# Reading an antibody interface on an IS110 family transposase, mutation by mutation

Target, an IS110 family transposase from Bacteria (possibly one domain of it): MFFVGIDIGKNNHVASMMDETGKVVFKAFSFPNTFDGGNALFSKLTSYSSNTDDFEIGMEATGHYWLSVYSFLF
Starting design, an antibody Fv with heavy and light chains: VH: EVQLVESGGGLVQPGGSLRLSCAASGFSLSFFDIHWVRQAPGKGLEWVASISASGDRISYADSVKGRFTISADTSKNTAYLQMNSLRAEDTAVYYCARELVSYDSRRRELYKKFDYWGQGTLVTVSS VL: DIQMTQSPSSLSASVGDRVTITCRASQSVNNLLAWYQQKPGKAPKLLIYSASSLQSGVPSRFSGSRSGTDFTLTISSLQPEDFATYYCQQLFSYPWTFGQGTKVEIK

Here is the predicted structure of the unmutated complex.
């Protein structure tokens, strides 16, 4: 199980990931609010597991910026 | 339009070296994983190496591990395959390909595909 | 490593025939299987991704299906331009293995 935290920005987002023991797997991964940025995020996540059930994704957002990320992810 | 163009192939003797290039246009290598896939004459496709979009994950097929090195220069939007200690069995057309990874939330499905391929560059290893 | 066993290795068929090519994974790959077409002297072209999704621009006579670890590419009515070699590829885990290929010849 991996825990992904995404800090939602206006034009860019920042992701970090920990494993179930709390060890940081990666941090400060920046990606733009674009299709290409979303591909970069999913390419990075799926390099650890191709089972989407292995990930728990939490987002921190200000204002309306989460709507763009939500539409991309969901 | 998305394009991948390989170059650097040629004739080389066993034990020699070549560096292949995969020039990308229409997208940034910073956001997509790049793979090298080869095909020996009259044979099937064999995955060789990959480099992640962020450059932090690199993988090799066992047949080339220790001899080949994949890299990328994002300022030139180009991936490379440095091939050392070449053998006759490395003779092949070498393709680079872009991997797309996306998630369709309505279907709850992960998509992975090699959606764009270059034309290939021939490497011949022969005395 | 996940082995992809593709069959048949070759087949001959007439224009208009229904053609079926199979690919079996040695373990679960979920739906993360792609089908490619390769014509002589050309790069592979993506036909199907995620087992059953048709790539944009690919004719609707191509379809893919999955039953467990068994995957099928079907050409519902073979056309002269479908003379090619077909490959499956699993994209579940490293290494990203291909099947050995199926050569389709038009009679």
């Amino acid at each position: 199980m991996f825990f992904v935290g995404i800090d939602i920005g206006k034009n860019n987002h920042v992701a970090s990931m920990m494993d179930e023991t709390g060890k940081v797997v990666f941090k400060a991964f920046s990606f733009p609010n674009t299709f290409d940025g979303g591909n970069a995020l999913f390419s990075k996540l799926t390099s650890y597991s191709s089972n989407t059930d292995d990930f728990e994704i939490g987002m921190e957002a200000t204002g309306h910026y989460w709507l763009s990320v939500y539409s991309f992810l969901f | 339009e998305v394009q991948l163009v390989e170059s650097g192939g040629g004739l080389v003797q066993p034990g020699g070296s070549l560096r292949l290039s995969c020039a990308a246009s229409g997208f940034s290598l910073s956001f997509f994983d790049i793979h090298w896939v080869r095909q020996a004459p009259g044979k099937g496709l064999e995955w060789v190496a990959s480099i992640s979009a962020s450059g932090d994950r690199i993988s090799y097929a066992d047949s080339v591990k220790g001899r080949f090195t994949i890299s990328a220069d994002t300022s030139k939007n180009t991936a490379y395959l440095q091939m050392n200690s070449l053998r006759a069995e490395d003779t092949a057309v070498y393709y680079c390909a872009r991997e797309l990874v996306s998630y369709d939330s309505r279907r709850r499905e992960l998509y992975k595909k090699f959606d764009y391929w270059g034309q290939g560059t021939l490497v011949t290893v022969s005395s | 490593d996940i082995q992809m066993t593709q069959s048949p290795s070759s087949l001959s068929a007439s224009v208009g025939d229904r053609v079926t090519i199979t690919c079996r994974a040695s373990q679960s790959v979920n739906n993360l299987l792609a089908w490619y077409q390769q014509k002589p002297g050309k790069a592979p072209k993506l036909l199907i991704y995620s087992a059953s999704s048709l790539q944009s621009g690919v004719p609707s006579r191509f379809s893919g299906s999955r039953s467990g670890t068994d995957f099928t590419l079907t050409i519902s009515s073979l056309q002269p331009e479908d003379f090619a070699t077909y490959y499956c590829q699993q994209l579940f885990s490293y290494p990203w293995t291909f099947g050995q290929g199926t050569k389709v010849e038009i009679k």

All structures and outcomes here are computational predictions; none comes from a binding assay. Residues are numbered sequentially along each chain.

## The site

The antibody sits against target helix residues from F35 to Y48, the nearby S50 and N51, and a greasy edge that includes F55 and F74. In the starting design, heavy-chain F31 and F32 (CDR-H1) lie over P32, D36, N39 and A40. Heavy-chain D56 (CDR-H2) forms a salt bridge with K44. The long CDR-H3 covers F35, F42, T46 and F74, while light-chain N30 and F92 meet S50 and N51.

Each design below changes the working design, the best one so far.

## Heavy-chain F32Y + R57I

F32, in CDR-H1, packs against target D36 and N39. R57, in CDR-H2, hydrogen-bonds to S47 and lies against S47 and Y48.

This design outperforms the starting design in silico and becomes the working design. Y32 keeps the packing and adds a hydrogen bond to D36; I57 loses one but still covers S47 and Y48. A likely reason is that tyrosine's hydroxyl suits an acidic neighbor, though the two mutations were not separated.

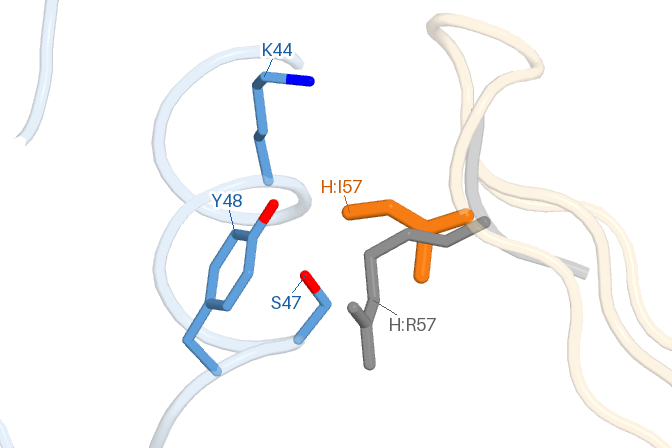
Heavy-chain R57I beside target K44, S47 and Y48, with the old side chain in gray, the new one in orange and target residues in blue. Dashes in these pictures mark polar contacts in a single prediction; the text counts only contacts that most of the models share.

## Heavy-chain S54D + Y103W + S105T

S54, in CDR-H2, hydrogen-bonds to target K44. In CDR-H3, Y103 packs on F42 and T52, while the S105 side chain touches F74 and hydrogen-bonds to its backbone.

The trio is predicted to be beneficial, and all three mutations are carried forward. D54 now forms a salt bridge with K44 and touches F29. W103 reaches L45 and F55 as well, and T105 keeps only its packing on F74. Opposite charge at K44 and a larger aromatic surface probably both contribute, in unknown shares.

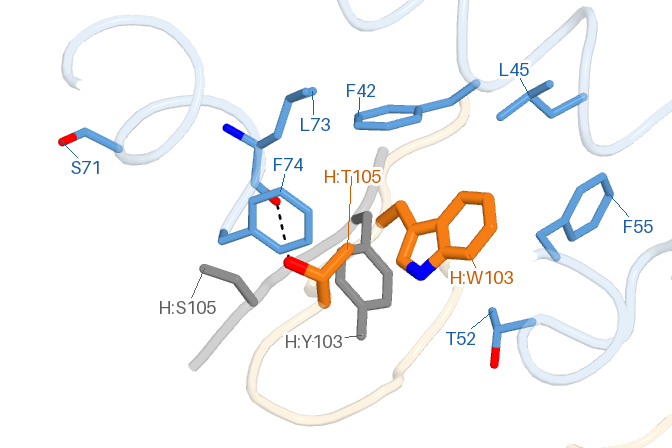
Heavy-chain Y103W and S105T near target F42, L45, T52, F55 and F74.

## Heavy-chain F31N + D54E + R108D

F31 packs on target P32, D36 and A40, and its backbone hydrogen-bonds to N39. D54 holds K44, and R108, in CDR-H3, forms a salt bridge with D53.

By the model, this design is far less likely to bind, so the working design stands. N31 keeps its backbone bond but packs only on D36. E54 retains the salt bridge and the F29 contact. D108 hydrogen-bonds to T52 but sits near D53, and this pairing of like charges may be part of the cost.

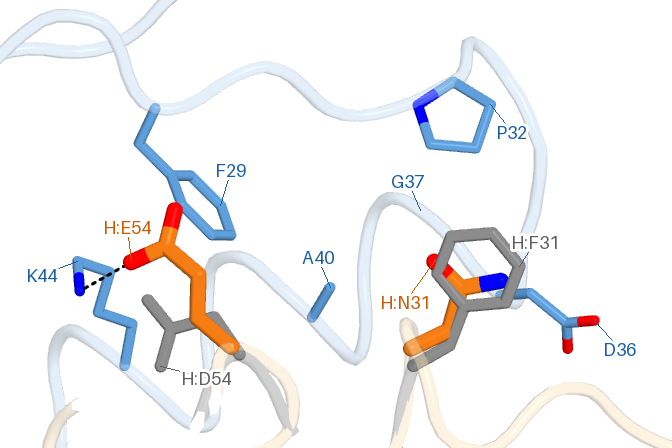
Heavy-chain F31N and D54E with target F29, P32, D36, A40 and K44.

## Heavy-chain I57R + W103Y + light-chain N30R

I57 covers target S47 and Y48; W103 packs on F42, L45, T52 and F55. Light-chain N30, in CDR-L1, hydrogen-bonds to N51.

Together these mutations are expected to hurt, and none is kept. R57 bonds to the backbone of S47 but loses Y48, Y103 retains only F42, and light-chain R30 makes only faint contact with N51 and D53. Lost hydrophobic and aromatic surface is a plausible cause.

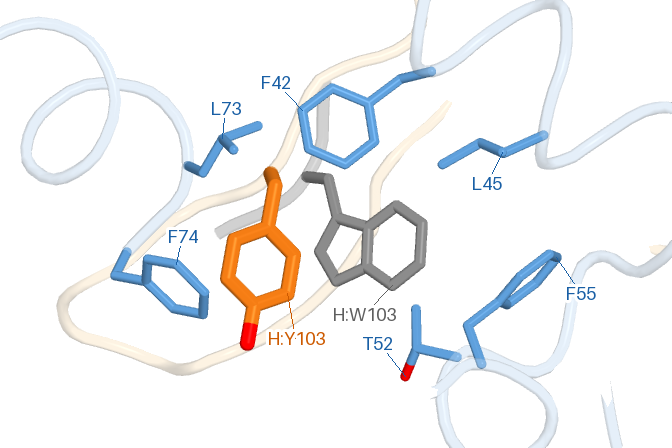
Heavy-chain W103Y near target F42, L45, T52 and F55.

## Heavy-chain F31L + I57L + light-chain F92L

F31 and I57 make the contacts already described. Light-chain F92, in CDR-L3, packs on target S50 and N51, and its backbone hydrogen-bonds to S50.

The design underperforms the working design in silico, which therefore stays. L31 reproduces every listed contact of F31. L57, however, only grazes S47, and light-chain L92 keeps its backbone bond without the packing. Those last two losses may explain the result, but the set doesn't isolate them.

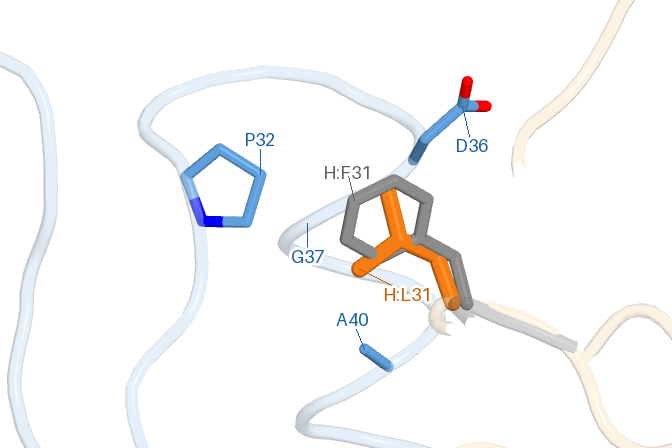
Heavy-chain F31L against target P32, D36 and A40.

## Heavy-chain T105I + L110M

Both residues belong to CDR-H3: T105 packs on target F74, and L110 on T46 and S50.

The pair is predicted to be neutral, so the working design is unchanged. I105 adds contact with I57, M110 adds T52, and the neighboring heavy-chain R106 reaches Y70. Swapping like for like in polarity may explain the small effect of L110M; the extra contacts bring no predicted gain.

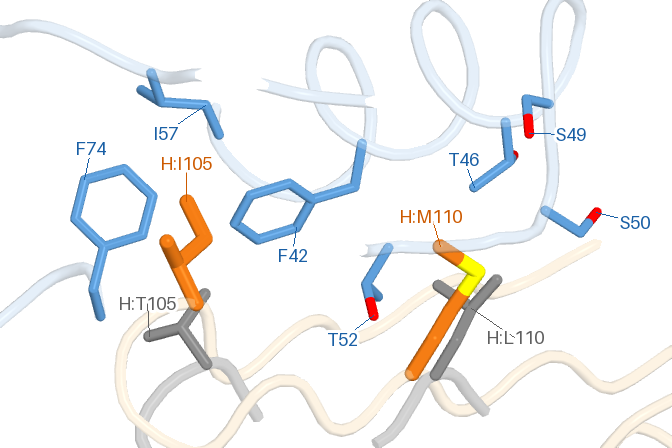
Heavy-chain L110M and T105I with target T46, S50, T52, I57 and F74.

## Heavy-chain D33L + I57T

D33, in CDR-H1, lightly touches target S43 and S47. I57 packs on S47 and Y48.

This design is less likely to bind, by the model, and is set aside. L33 packs on S43, and T57 hydrogen-bonds to K44 and Y48, but heavy-chain D56 loses its salt bridge with K44. Polar T57 also gives up hydrophobic packing, a possible cost that its new hydrogen bonds don't offset.

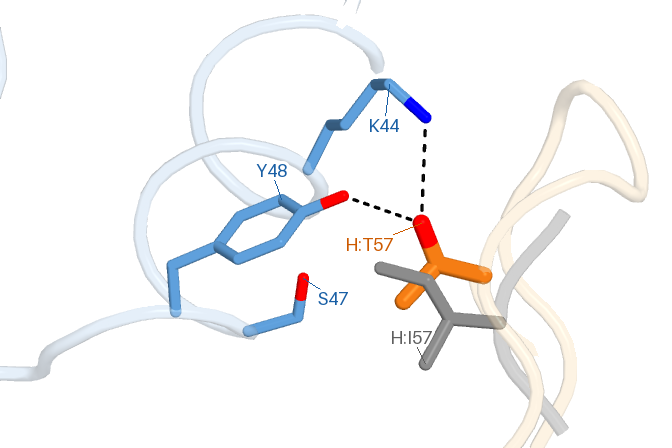
Heavy-chain I57T beside target K44, S47 and Y48.

## Heavy-chain Y32R + V101Q + light-chain F92S

Y32 packs on target D36 and N39 and hydrogen-bonds to D36. V101, in CDR-H3, packs on F42 and S43, with a backbone hydrogen bond to N39. Light-chain F92 covers S50 and N51.

The combination is predicted to be strongly deleterious, leaving the working design in place. The model doesn't settle on a placement for the new side chains, so their contacts can't be read. Replacing three largely hydrophobic side chains with polar or charged ones is a reasonable suspect.

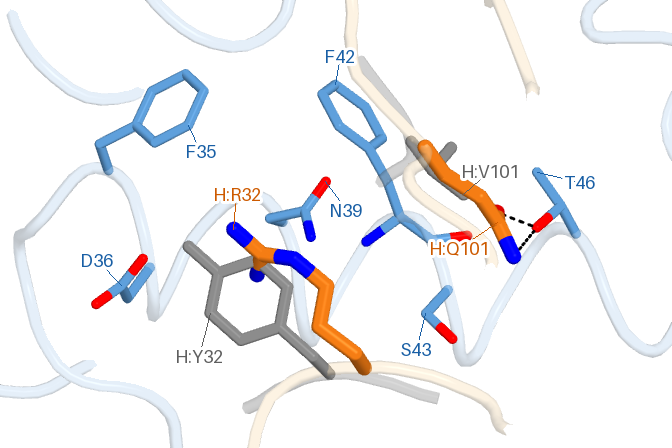
Heavy-chain V101Q and Y32R near target D36, N39, F42 and S43.

## Heavy-chain F31V + V101L + K112Q

F31 and V101 pack on the target helix as before. K112, in CDR-H3, packs on T46 and hydrogen-bonds to S50.

In silico, this design falls far below the working design, which is retained. Its pose is too uncertain to show what replaces the old contacts. Nothing here says which mutation matters most.

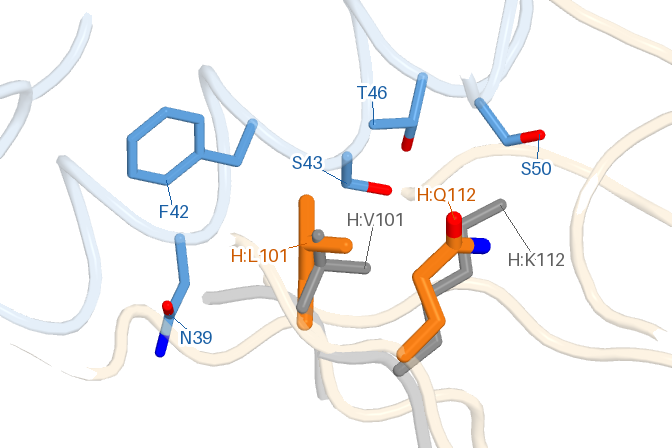
Heavy-chain V101L and K112Q with target N39, F42, S43, T46 and S50.

## Heavy-chain D33H + D56N

D33 sits lightly against target S43 and S47, while D56 forms a salt bridge with K44.

The model sees little difference, and the working design remains. H33 packs on S43, but N56 merely brushes K44. Losing one negative charge may be tolerated because heavy-chain D54 still pairs with that lysine.

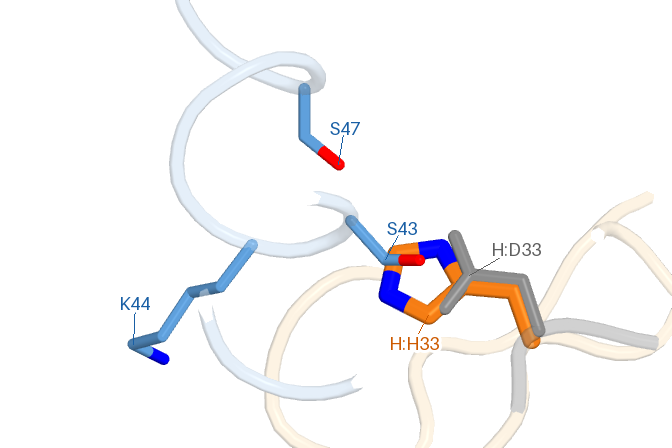
Heavy-chain D33H near target S43, K44 and S47.

## Heavy-chain F31L + D33N + L110K

F31 packs on target P32, D36 and A40; D33 touches S43 and S47 lightly; L110 packs on T46 and S50.

These mutations are expected to hurt, so none is adopted. L31 and N33 essentially preserve the old contacts. K110 moves to T52, packing and hydrogen-bonding there, while heavy-chain L100 and W103 gain N39 and T46. The clearest loss is L110's hydrophobic packing, though the contacts alone don't settle the cause.

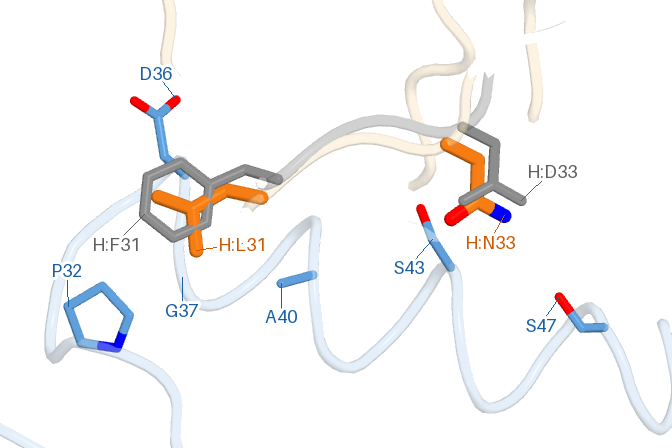
Heavy-chain F31L and D33N with target P32, D36, A40, S43 and S47.

## Heavy-chain F31Y + Y32V + light-chain F92V

F31 and Y32 sit side by side on the target helix, Y32 hydrogen-bonding to D36. Light-chain F92 packs on S50 and N51.

The model rates this design as much less likely to bind, and the working design carries on. No new contact can be trusted, because the predicted placement is unclear. Valine can't supply the D36 hydrogen bond through its side chain, which may matter, but the three effects are entangled.

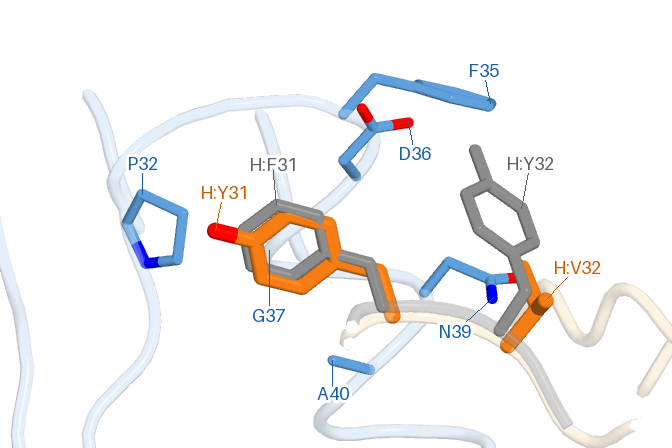
Heavy-chain F31Y and Y32V near target P32, D36, N39 and A40.

## Heavy-chain F31Y + L100N + light-chain L32M

F31 keeps its usual place. L100, in CDR-H3, packs on target F35, and light-chain L32, in CDR-L1, lies close to S50.

The set is predicted to be deleterious and goes no further. Y31 keeps all of F31's contacts and adds a backbone bond with A40; light-chain M32 packs on S50. N100 loses F35, and K112 loses its bond to S50. Polar asparagine is a poor match for F35, one likely contributor.

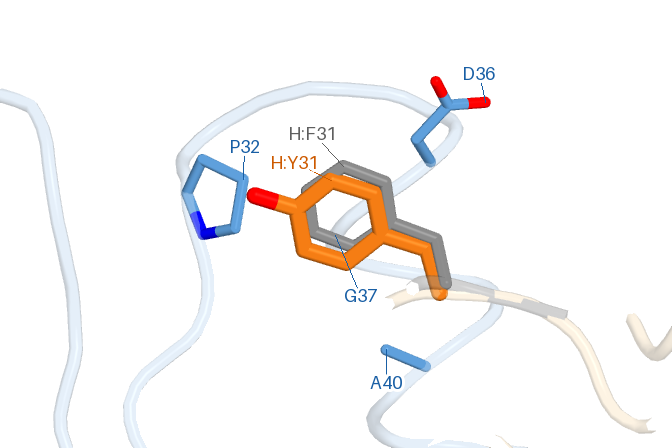
Heavy-chain F31Y against target P32, D36 and A40.

## Heavy-chain D54A + W103Y + light-chain N30R

D54 forms a salt bridge with target K44 and touches F29. W103 spans F42, L45, T52 and F55, and light-chain N30 hydrogen-bonds to N51.

This design underperforms in silico, and the working design holds. A54 barely reaches F29, and Y103 keeps only F42 and T52. Light-chain R30 retains N51 and gains a salt bridge with D53. That new charge pair evidently doesn't make up for the losses, which include the one at K44.

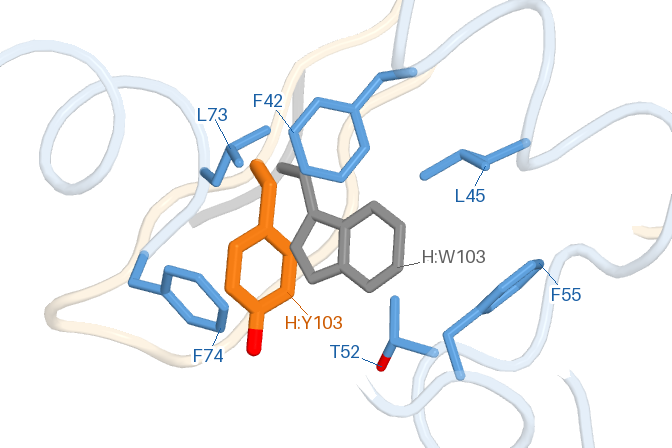
Heavy-chain W103Y near target F42, L45, T52 and F55.

## Heavy-chain S102A + R106Y + K112T

All three lie in CDR-H3. S102 skims target F42, R106 has no steady contact, and K112 packs on T46 and hydrogen-bonds to S50.

The outcome is predicted to be strongly deleterious, and the working design is untouched. With no reliable placement for the new side chains, the contacts leave the size of the drop unexplained.

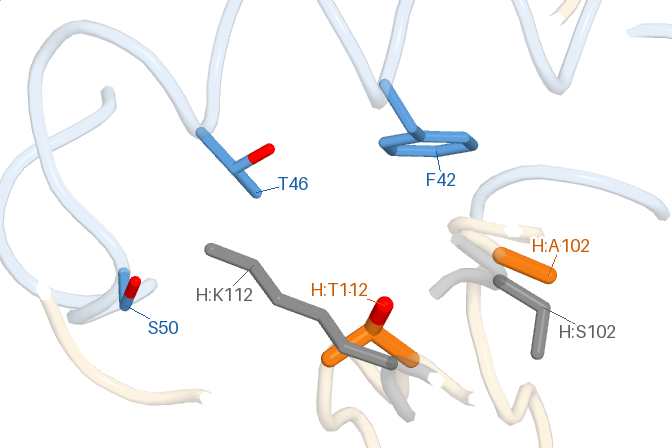
Heavy-chain K112T and S102A with target F42, T46 and S50.

## Heavy-chain E99L + S102I + T105Y

These are also CDR-H3 positions. E99 lightly touches target N39, S102 skims F42, and T105 packs on F74.

The trio is expected to help and becomes the working design. Y105 packs on I57 and F74, its side chain hydrogen-bonds to the backbone of I57, and its backbone pairs with L73. L99 and I102 still touch only lightly. Y105, both aromatic and polar, is the likeliest contributor, though the trio was not split.

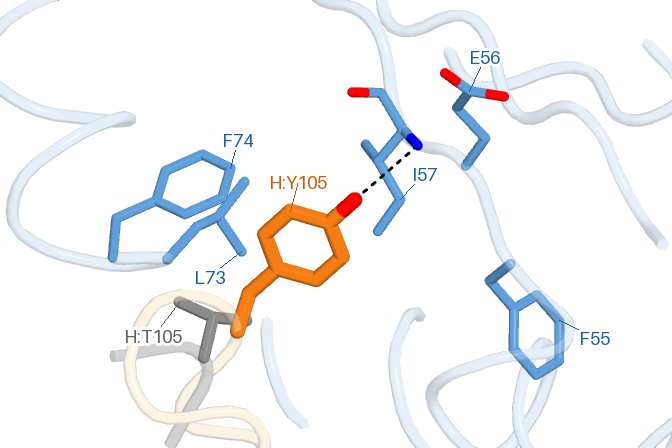
Heavy-chain T105Y beside target F55, I57, L73 and F74.

## The final design

The last working design is the overall best, predicted to be far better than the start, with moderate confidence in its interface: VH: EVQLVESGGGLVQPGGSLRLSCAASGFSLSFYDIHWVRQAPGKGLEWVASISADGDIISYADSVKGRFTISADTSKNTAYLQMNSLRAEDTAVYYCARLLVIWDYRRRELYKKFDYWGQGTLVTVSS VL: DIQMTQSPSSLSASVGDRVTITCRASQSVNNLLAWYQQKPGKAPKLLIYSASSLQSGVPSRFSGSRSGTDFTLTISSLQPEDFATYYCQQLFSYPWTFGQGTKVEIK

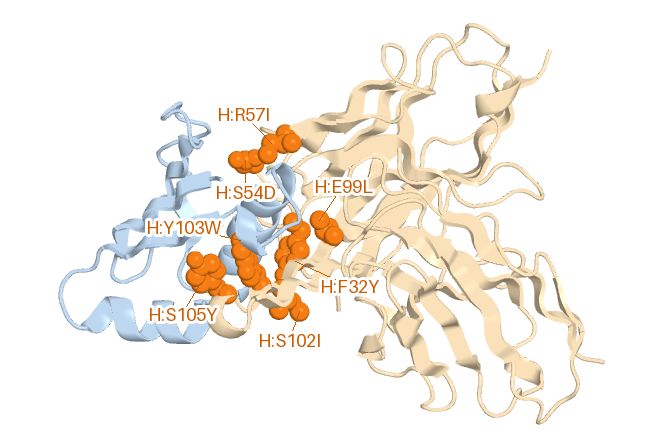
The whole final complex, with the target in pale blue, the antibody in pale orange and the side chains that differ from the start as orange spheres.

## What this target wants from a binder

The predictions favor an aromatic heavy-chain pair at 31 and 32: phenylalanine over P32, D36 and A40, then tyrosine beside D36. Every replacement of F31 came in a losing group, yet leucine and tyrosine could keep its contacts, so its own weight is uncertain.

Near K44, they favor acid at heavy-chain 54. Charge at 56 looks less critical, since D56N was neutral alongside D33H. At 57, isoleucine packs on S47 and Y48; arginine, leucine and threonine all appeared in weaker designs.

In CDR-H3, the favored side chains are hydrophobic at 100, 101 and 110, tryptophan at 103 across F42 and F55, and tyrosine at 105 by I57 and F74. Lysine at 112 and arginine at 108, facing D53, are also worth keeping. On the light chain, F92 is the safer choice against S50 and N51, and N30R brought no predicted gain.

What to avoid is acid near D53, polar side chains in the hydrophobic patches, and smaller ones where an aromatic covers the surface. Most of these lessons come from grouped mutations, so they are best treated as leads to test one at a time.